# Substitutions in a minibinder against I-ApeII

The target is the homing endonuclease I-ApeII from Aeropyrum pernix.

Target sequence: MDQCLLEGYVAGIIDAEASLSVSIKIQEDLRCRVRVDPVFSITQDSKDVLNVVKNYFGCGRLMPKPGQEHLTLYVVDRLEALADCLIPKLDRLPLIVKKRGFEMFREIVLTLTRMKYRRVECCVIRDLVLKSYSLSSLNKKSKRKRSLEEILKIIPCDKAVEPPGER

Starting minibinder sequence: GLSKEELIKKVRKVVDEIGDDFFIYPDEDLKKYKKGDNKNASKEEVEEELEIFKKVKERLKERAEKGDDSEDFDPFKGLN

A model of the two together, with the target as the first chain:
């Protein structure tokens, strides 16, 4: 398949079917109490389409979709794979529907990558949570288990700005 | 010396101390070592893991104190 045709095909699949999501998980033993887990995925009933996408990116994996095993999931969820493999190729694709969502997703992934192996800063985590909720608001079917306010209350971030009073 | 179980506890403690101060991704960076899946490891292998994580902690602290902004920094380099 010609390179331009392949890129158009992959871009079309991503615009139509891809999930660019950022999971926010509460983990009490973390200093910042939450973790930010970006995930790129595509669900299809045929492996053929997903193999084209996987071969195009050169990373990620195929697995049966949990709870719907007749469907196949292509997933990229390792931070290094997202930053070094997926995002550089997505940057070159002519996305339309997912363009804005991808730009927000990219910034979240790149920020996490820059934080790696550095002293943890909970106010940066808070800002990533804000951006993650903004990203999910682009999809009307997206639902979060917890409100933004509930998550923000548990993140210890108050030293860069006037500390909030006791509520 | 310490028992294998006591060494496993020490490994977990060092890993937790690292995660308390530094941003790491447990599923990628520490999965092999943090989950304490040392049941099949020899006592000597657990002792080596303890020294590896002590070294990783030292490297992370040293980088932070020096203000090293290197993007290719890998605290595990040469230890595996």
């Amino acid at each position: 398949m010609d390179q331009c045709l392949l890129e158009g095909y992959v871009a079309g699949i991503i615009d139509a079917e891809a999930s660019l999501s950022v999971s926010i998980k509460i983990q009490e033993d973390l200093r910042c109490r939450v973790r930010v887990d970006p995930v790129f995925s595509i669900t299809q009933d045929s492996k053929d389409v997903l193999n084209v996408v996987k071969n195009y990116f050169g990373c990620g994996r195929l697995m049966p979709k949990p709870g719907q095993e007749h469907l196949t999931l292509y997933v990229v969820d390792r931070l290094e794979a997202l930053a070094d493999c997926l995002i550089p190729k997505l940057d070159r694709l002519p996305l339309i529907v997912k363009k804005r969502g991808f730009e927000m997703f990219r910034e979240i992934v790149l920020t996490l990558t820059r934080m790696k192996y550095r002293r943890v800063e909970c106010c940066v985590i808070r800002d990533l949570v804000l951006k993650s909720y903004s990203l999910s608001s682009l999809n009307k079917k997206s639902k979060r288990k917890r409100s933004l306010e509930e998550i923000l209350k548990i993140i210890p971030c108050d030293k860069a700005v006037e500390p909030p009073g006791e509520r | 010396g310490l028992s294998k179980e006591e060494l496993i506890k020490k490994v977990r403690k060092v890993v937790d101390e690292i995660g308390d101060d530094f941003f790491i991704y447990p599923d990628e960076d520490l999965k092999k070592y943090k989950k304490g899946d040392n049941k099949n490891a020899s006592k000597e292998e657990v002792e080596e893991e303890l020294e590896i994580f002590k070294k990783v902690k030292e490297r992370l602290k040293e980088r932070a104190e020096k203000g090293d902004d290197s993007e290719d920094f890998d605290p595990f380099k040469g230890l595996n």

All structures and outcomes here were computed, with effects judged from interface scores and not by experiment.

## Round 1: E28T

Binder E28, in helix 2, lay against target R78 and L79 and hydrogen-bonded to the L79 backbone. With threonine in its place, predicted affinity decreased sharply, and the starting design remained the baseline. The variant could not be placed on the target with confidence. A short, branched threonine probably could not reach the target loop as glutamate had.

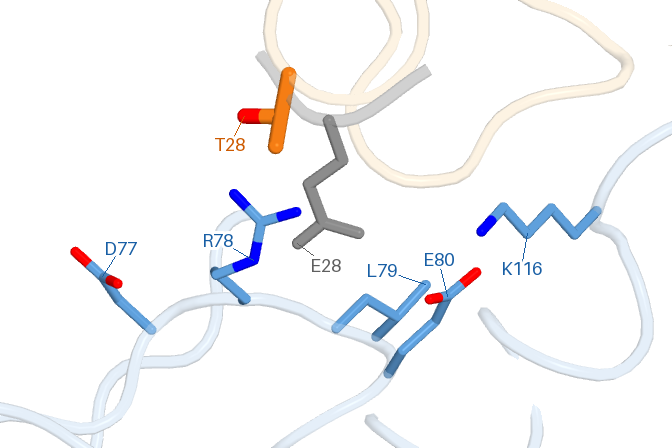
E28T, overlaid on the earlier pose near target R78 and L79, with the old side chain gray, the new one orange and target residues blue. Each close-up shows one of several predicted models, with close polar atoms joined by dashes; the text counts only contacts that most of the models share.

## Round 2: L60F

In helix 3, binder L60 rested against the ring of target Y117. The phenylalanine variant was far inferior by the score and was set aside. No reliable binding pose emerged. Binder I24, F73 and P75 also surrounded Y117, so a larger, rigid ring may have crowded that space.

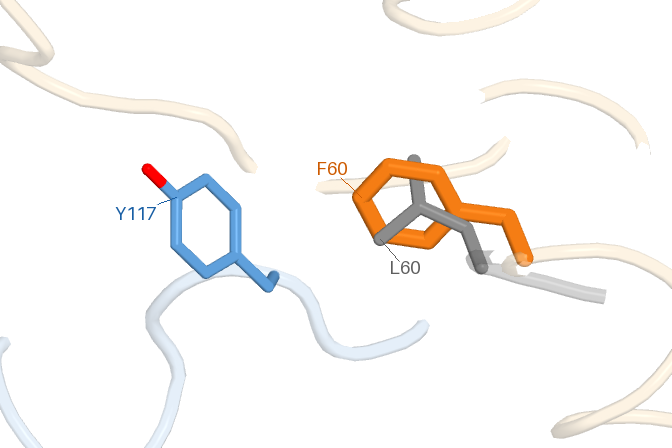
L60F beside target Y117.

## Round 3: D69E

The binder's loop residue D69 formed a salt bridge with target R118 and bonded to it through its own backbone as well. Lengthening it to glutamate gave a better predicted binder, which became the baseline.

E69 kept the salt bridge without the backbone hydrogen bond, and binder F23 gained contact with target I125. The extra methylene may have preserved the charge pair while letting F23 settle further into its hydrophobic site.

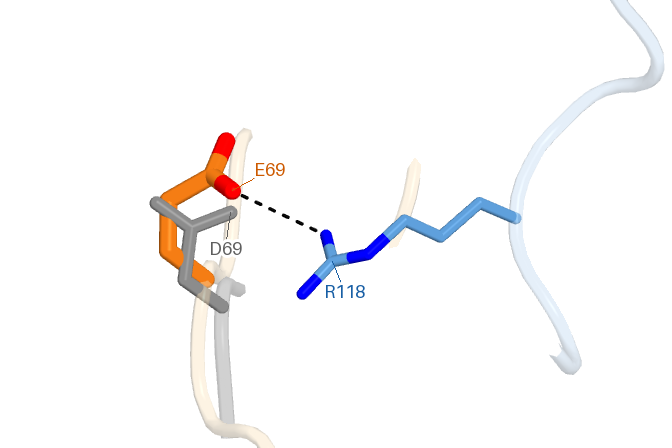
D69E beside target R118.

## Round 4: Y25Q

Y25, in the binder loop after helix 1, hydrogen-bonded to the backbone of target V36 and leaned on L79. Predicted affinity decreased when it became glutamine, so the baseline stood.

Q25 preserved the hydrogen bond but not the packing. The binder also lost D21's salt bridge to target R31, F23's contact with I125 and E28's bond to the L79 backbone. In this background, the aromatic ring seemed to steady the surrounding interface.

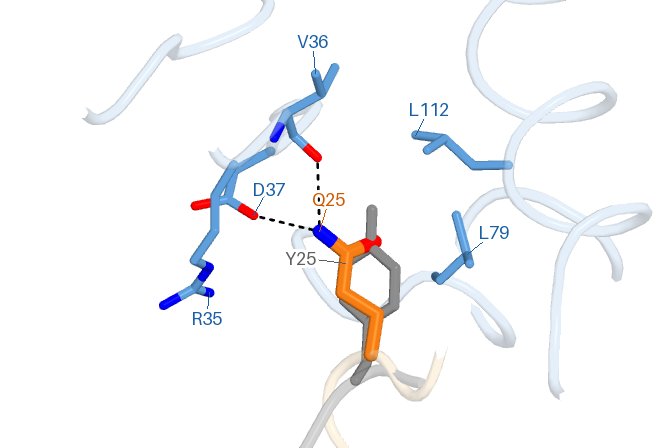
Y25Q with target R35, V36, D37 and L79.

## Round 5: R63K

Binder R63, in helix 3, hydrogen-bonded to the backbone of target Y117 and lay along R118 despite their like charges. Lysine made this a much poorer predicted binder, and it was not kept. Its position on the target was uncertain. Charge alone was apparently insufficient: arginine's flat guanidinium group can stack on another arginine while donating hydrogen bonds, which lysine imitates poorly.

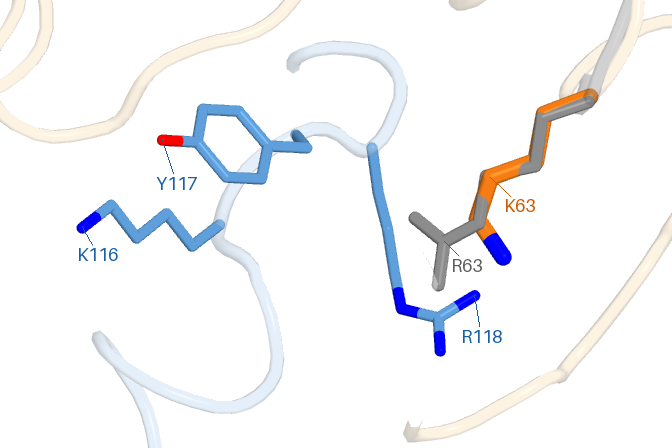
R63K, overlaid on the earlier pose near target Y117 and R118.

## Round 6: G19L, Y25Q and K34R

Binder G19, in helix 1, only grazed target V120. Y25 still engaged target V36 and L79, while loop residue K34 had no consistent partner. The combined variant was superior by the score, and all three substitutions entered the baseline.

L19 packed against target L30, Q25 merely brushed V36, D37 and L79, and R34 stayed clear of the target. Because Y25Q alone had been unfavorable, the new leucine pairing was a plausible source of the gain, although this round did not isolate it.

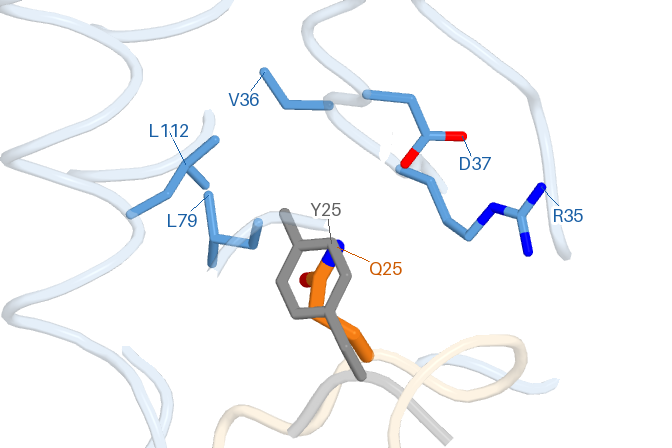
Y25Q with target R35, V36, D37 and L79.

## Round 7: L19E

Binder L19, which lay against target L30, was changed to glutamate. The result was a poorer predicted binder, and leucine was retained.

E19 made only glancing contact with target L30. Binder D20 gained a hydrogen bond to the target R31 backbone and D21 a salt bridge to R119, but these did not compensate. This suggested that position 19 benefited from a nonpolar side chain facing the target's leucine.

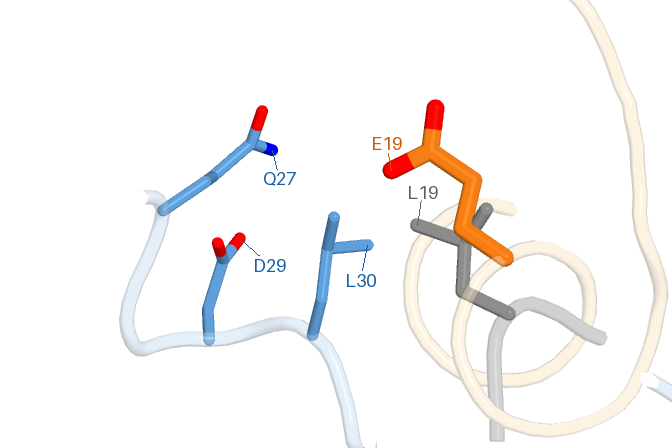
L19E near target Q27, D29 and L30.

## Round 8: F22Q

The binder's loop residue F22 lay against target R118 and R119. Glutamine here brought a large decrease in predicted affinity and was discarded. The model found no dependable arrangement for the complex. An aromatic face can cover arginine's aliphatic stem and attract its positive charge, and a flexible amide probably offered too little of either.

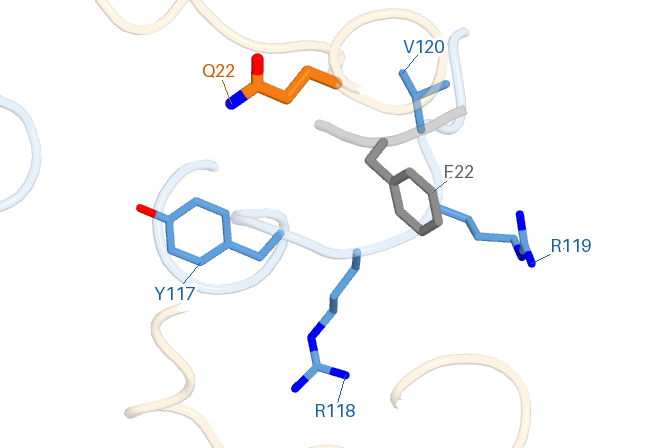
F22Q, overlaid on the earlier pose near target R118 and R119.

## Round 9: D27P and E28D

In the binder, loop residue D27 formed a salt bridge with target R35. E28 packed against target R78 and L79 and bonded to the backbone of L79 and E80, close to E80's own negative charge. The double substitution was inferior by the score, leaving the baseline unchanged.

Neither P27 nor D28 held a stable contact. Also gone were binder D21's salt bridge to target R31, R63's bond to the Y117 backbone and A64's packing on R119. Removing one acid and shortening the other may have loosened the interface, but their shares could not be separated.

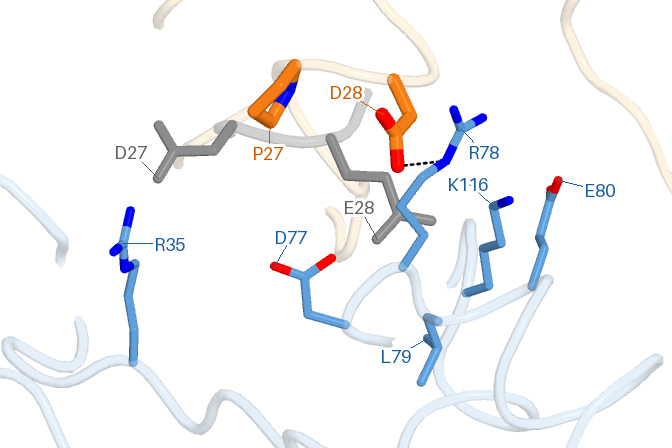
D27P and E28D near target R35, R78, L79 and E80.

## Round 10: D29N and L60F

Binder D29, in helix 2, paired with the charge of target K116 and, like binder L60, touched Y117. With both positions changed, the design was a far poorer predicted binder and was dropped.

N29 hydrogen-bonded to target Y117 but lost the salt bridge, while F60 still packed on Y117. Binder D27 switched from target R35 to Y117, D21 gained a salt bridge to R119, and A64 lost contact with R119. L60F had been very costly alone, so the effect of neutralizing D29 remained unclear.

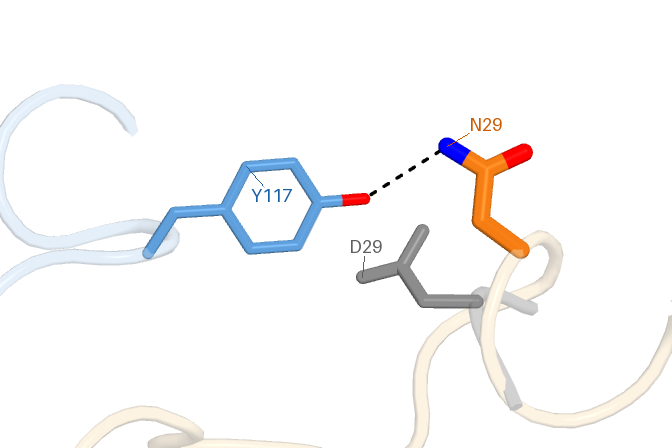
D29N beside target Y117, with the old binder overlaid on the new pose.

## Round 11: F22Y and L60V

Binder F22 covered target R118 and R119, and L60 supported target Y117. Predicted affinity fell steeply with tyrosine and valine at these positions, and neither was carried forward. No trustworthy pose was obtained. The added hydroxyl might have fitted badly, or the shorter valine might have left a gap beside Y117.

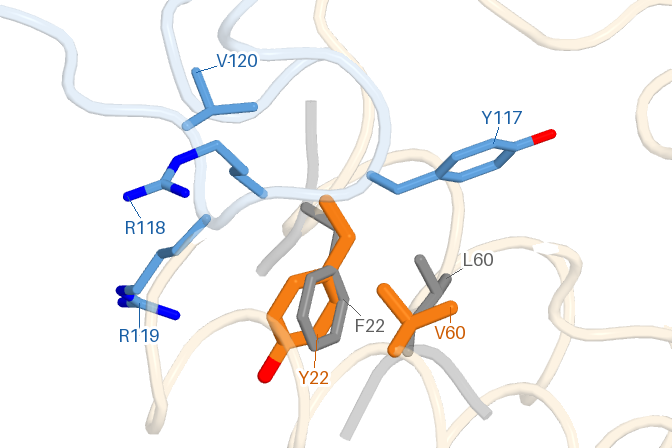
F22Y and L60V near target Y117, R118 and R119.

## Round 12: D21E and L30W

Binder D21, in helix 1, formed a salt bridge with target R31 and a backbone-to-backbone hydrogen bond with V120. The binder's own L30, in helix 2, had no lasting target contact. By the score this pair was superior, and it became the baseline.

E21 kept the backbone bond and moved its salt bridge to target R119, while W30 made no regular contact. Binder F23 added packing on target V120, the P26 backbone bonded to R35, and D29 paired with R78, although D27 lost its bridge to R35. Glutamate's reach may have helped, but an indirect effect of tryptophan on the binder's shape was also possible.

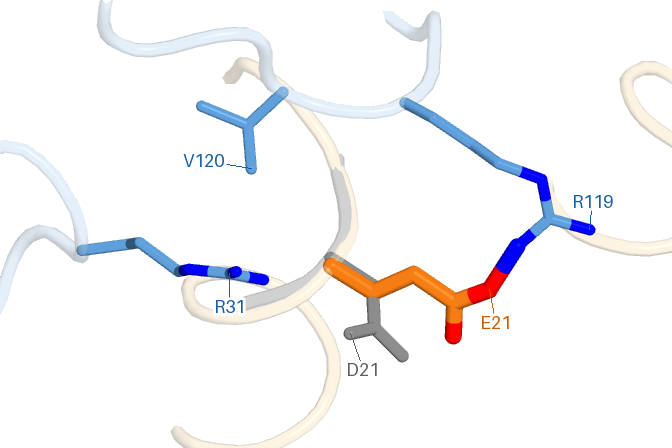
D21E with target R31, R119 and V120.

## Round 13: Q25I, E69P and P75Q

All three positions lay in binder loops. Q25 now packed against target R35 and V36 and bonded to the V36 backbone, E69 only skimmed R118, and P75 rested on Y117. The variant proved greatly inferior by the score and was rejected.

I25 touched target L79 but could not make the side-chain hydrogen bond, P69 packed on R118, and Q75 had no settled partner. Binder D20 gained packing on target R31, while the P26 bond to R35 and the D29 bridge to R78 disappeared. Lost hydrogen bonding, reduced cover for Y117 and altered loop shapes could each have contributed.

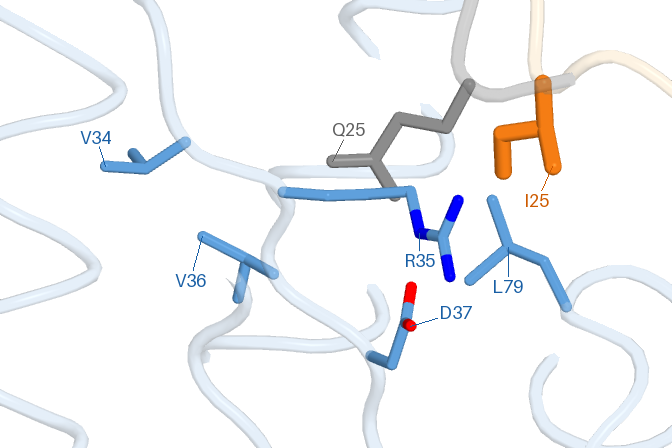
Q25I with target R35, V36 and L79.

## Round 14: E65D

Binder E65, in helix 3, sat just within reach of target R119. Shortening it to aspartate left predicted affinity essentially unchanged, and the baseline kept glutamate. D65 did form a salt bridge with R119. That arginine already had binder E21 as a partner in the baseline, so another acid may have added little.

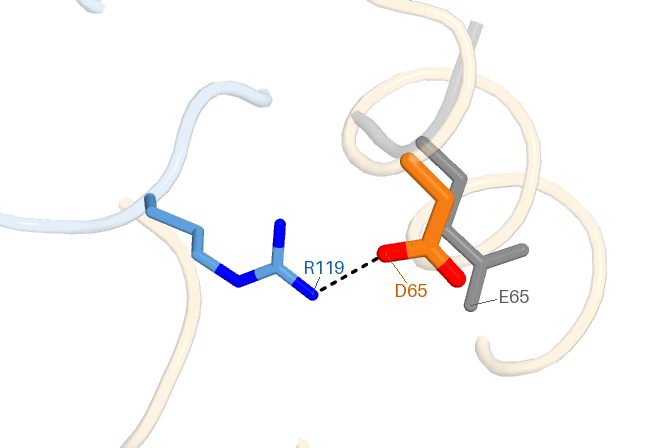
E65D beside target R119.

## Round 15: G36E and E69D

The binder's loop residue G36 had no persistent target contact, and E69 lightly touched target R118. Together the substitutions produced a much poorer predicted binder, which was not adopted.

The binder took up a different pose, with E36 making no stable contact and D69 grazing target R78. Local contacts did not explain the shift. Losing glycine's flexibility may have mattered, as may reversing the substitution from round 3.

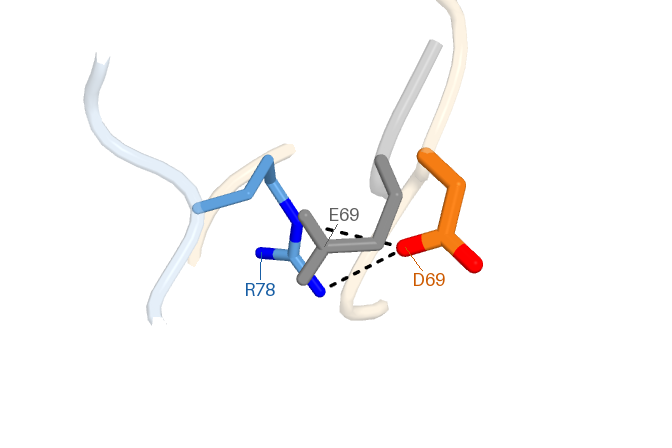
E69D near target R78, with the old binder overlaid on the new pose.

## Round 16: F22Y, F23W and P26D

In the binder's central loop, F22 lay on target R118 and R119, and the P26 backbone bonded to R35. F23 nestled among target L112, M115, V120 and I125, with backbone bonds to Y117 and R118. Predicted affinity decreased greatly, so the baseline was retained.

Y22 and W23 kept their predecessors' contacts, and binder E21 gained packing on target R119. D26 lost the R35 bond and only brushed R78 and L79, while binder D29 lost its salt bridge to R78. The larger rings may have fitted less well despite touching the same residues, or the loop may have needed proline's rigidity.

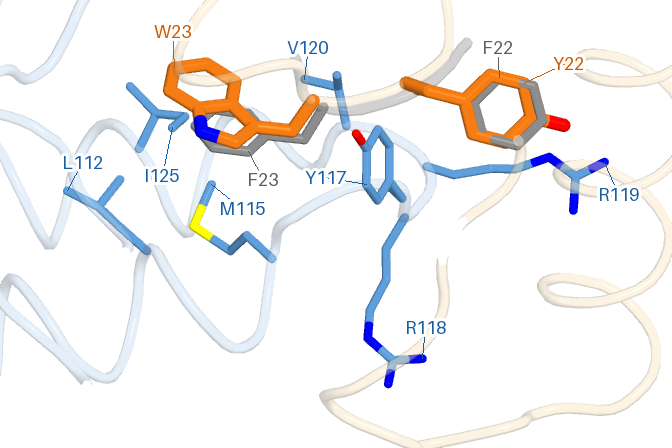
F22Y and F23W with target L112, M115, R118, R119, V120 and I125.

## Round 17: F22L and P75N

Binder F22 again began against target R118 and R119, with P75 against Y117. The leucine and asparagine variant was far inferior by the score and was not kept. Its binding pose could not be established. Losing the aromatic face and the proline's nonpolar ring were both plausible causes.

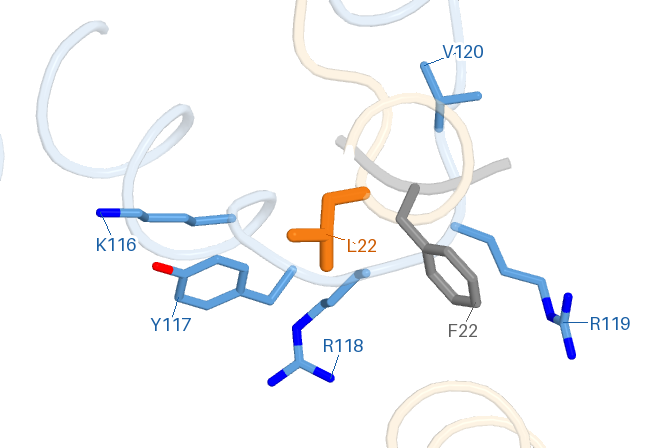
F22L, overlaid on the earlier pose near target R118 and R119.

## The final design

The best design came from round 12 and carried G19L, D21E, Y25Q, L30W, K34R and D69E. It was a far better predicted binder than the starting design, with a confidently modelled interface.

Final sequence: GLSKEELIKKVRKVVDEILDEFFIQPDEDWKKYRKGDNKNASKEEVEEELEIFKKVKERLKERAEKGDESEDFDPFKGLN

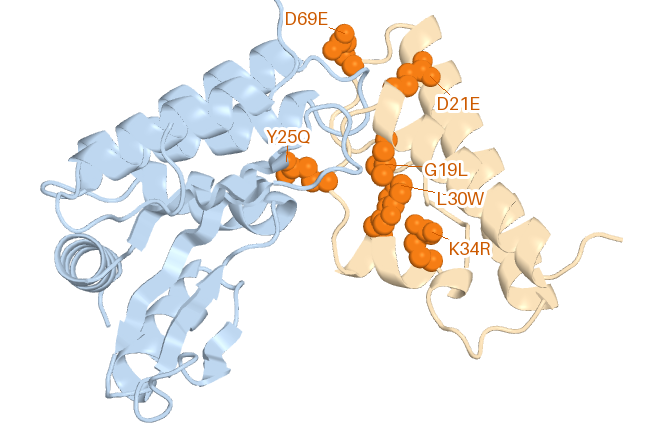
The final complex, with the target pale blue, the binder pale orange and side chains that differ from the start as orange spheres.

## What the predictions favored

The modelled interface centered on the target loop from Y117 to V120. Binder positions 21 and 23 bonded to its backbone, while F23 occupied the hydrophobic patch of target L112, M115, V120 and I125. The predictions favored phenylalanine at 22 against target R118 and R119, arginine at 63 alongside R118, and leucine at 60. That leucine joined binder I24, F73 and P75 in a nonpolar cradle for target Y117.

Around this core, the favored design placed leucine at 19 against target L30 and acids at 21 and 29 against target R119 and R78. Position 25 offered a hydrogen bond to the target V36 backbone, with P26 bonding to R35, though glutamine at 25 was favored only alongside other substitutions. Glutamate was preferred to aspartate at 69 and to threonine at 28, even though neither position held a firm contact in the final model.

The predictions argued against glutamate at 19, glutamine at 22, phenylalanine at 60 and lysine at 63. Every variant that replaced F22, F23, P26 or P75 fared much worse, mostly in combinations that left the cause uncertain. An extra salt bridge from position 65 brought no predicted benefit, and preserving the close fit around target Y117 and R118 appeared to matter more.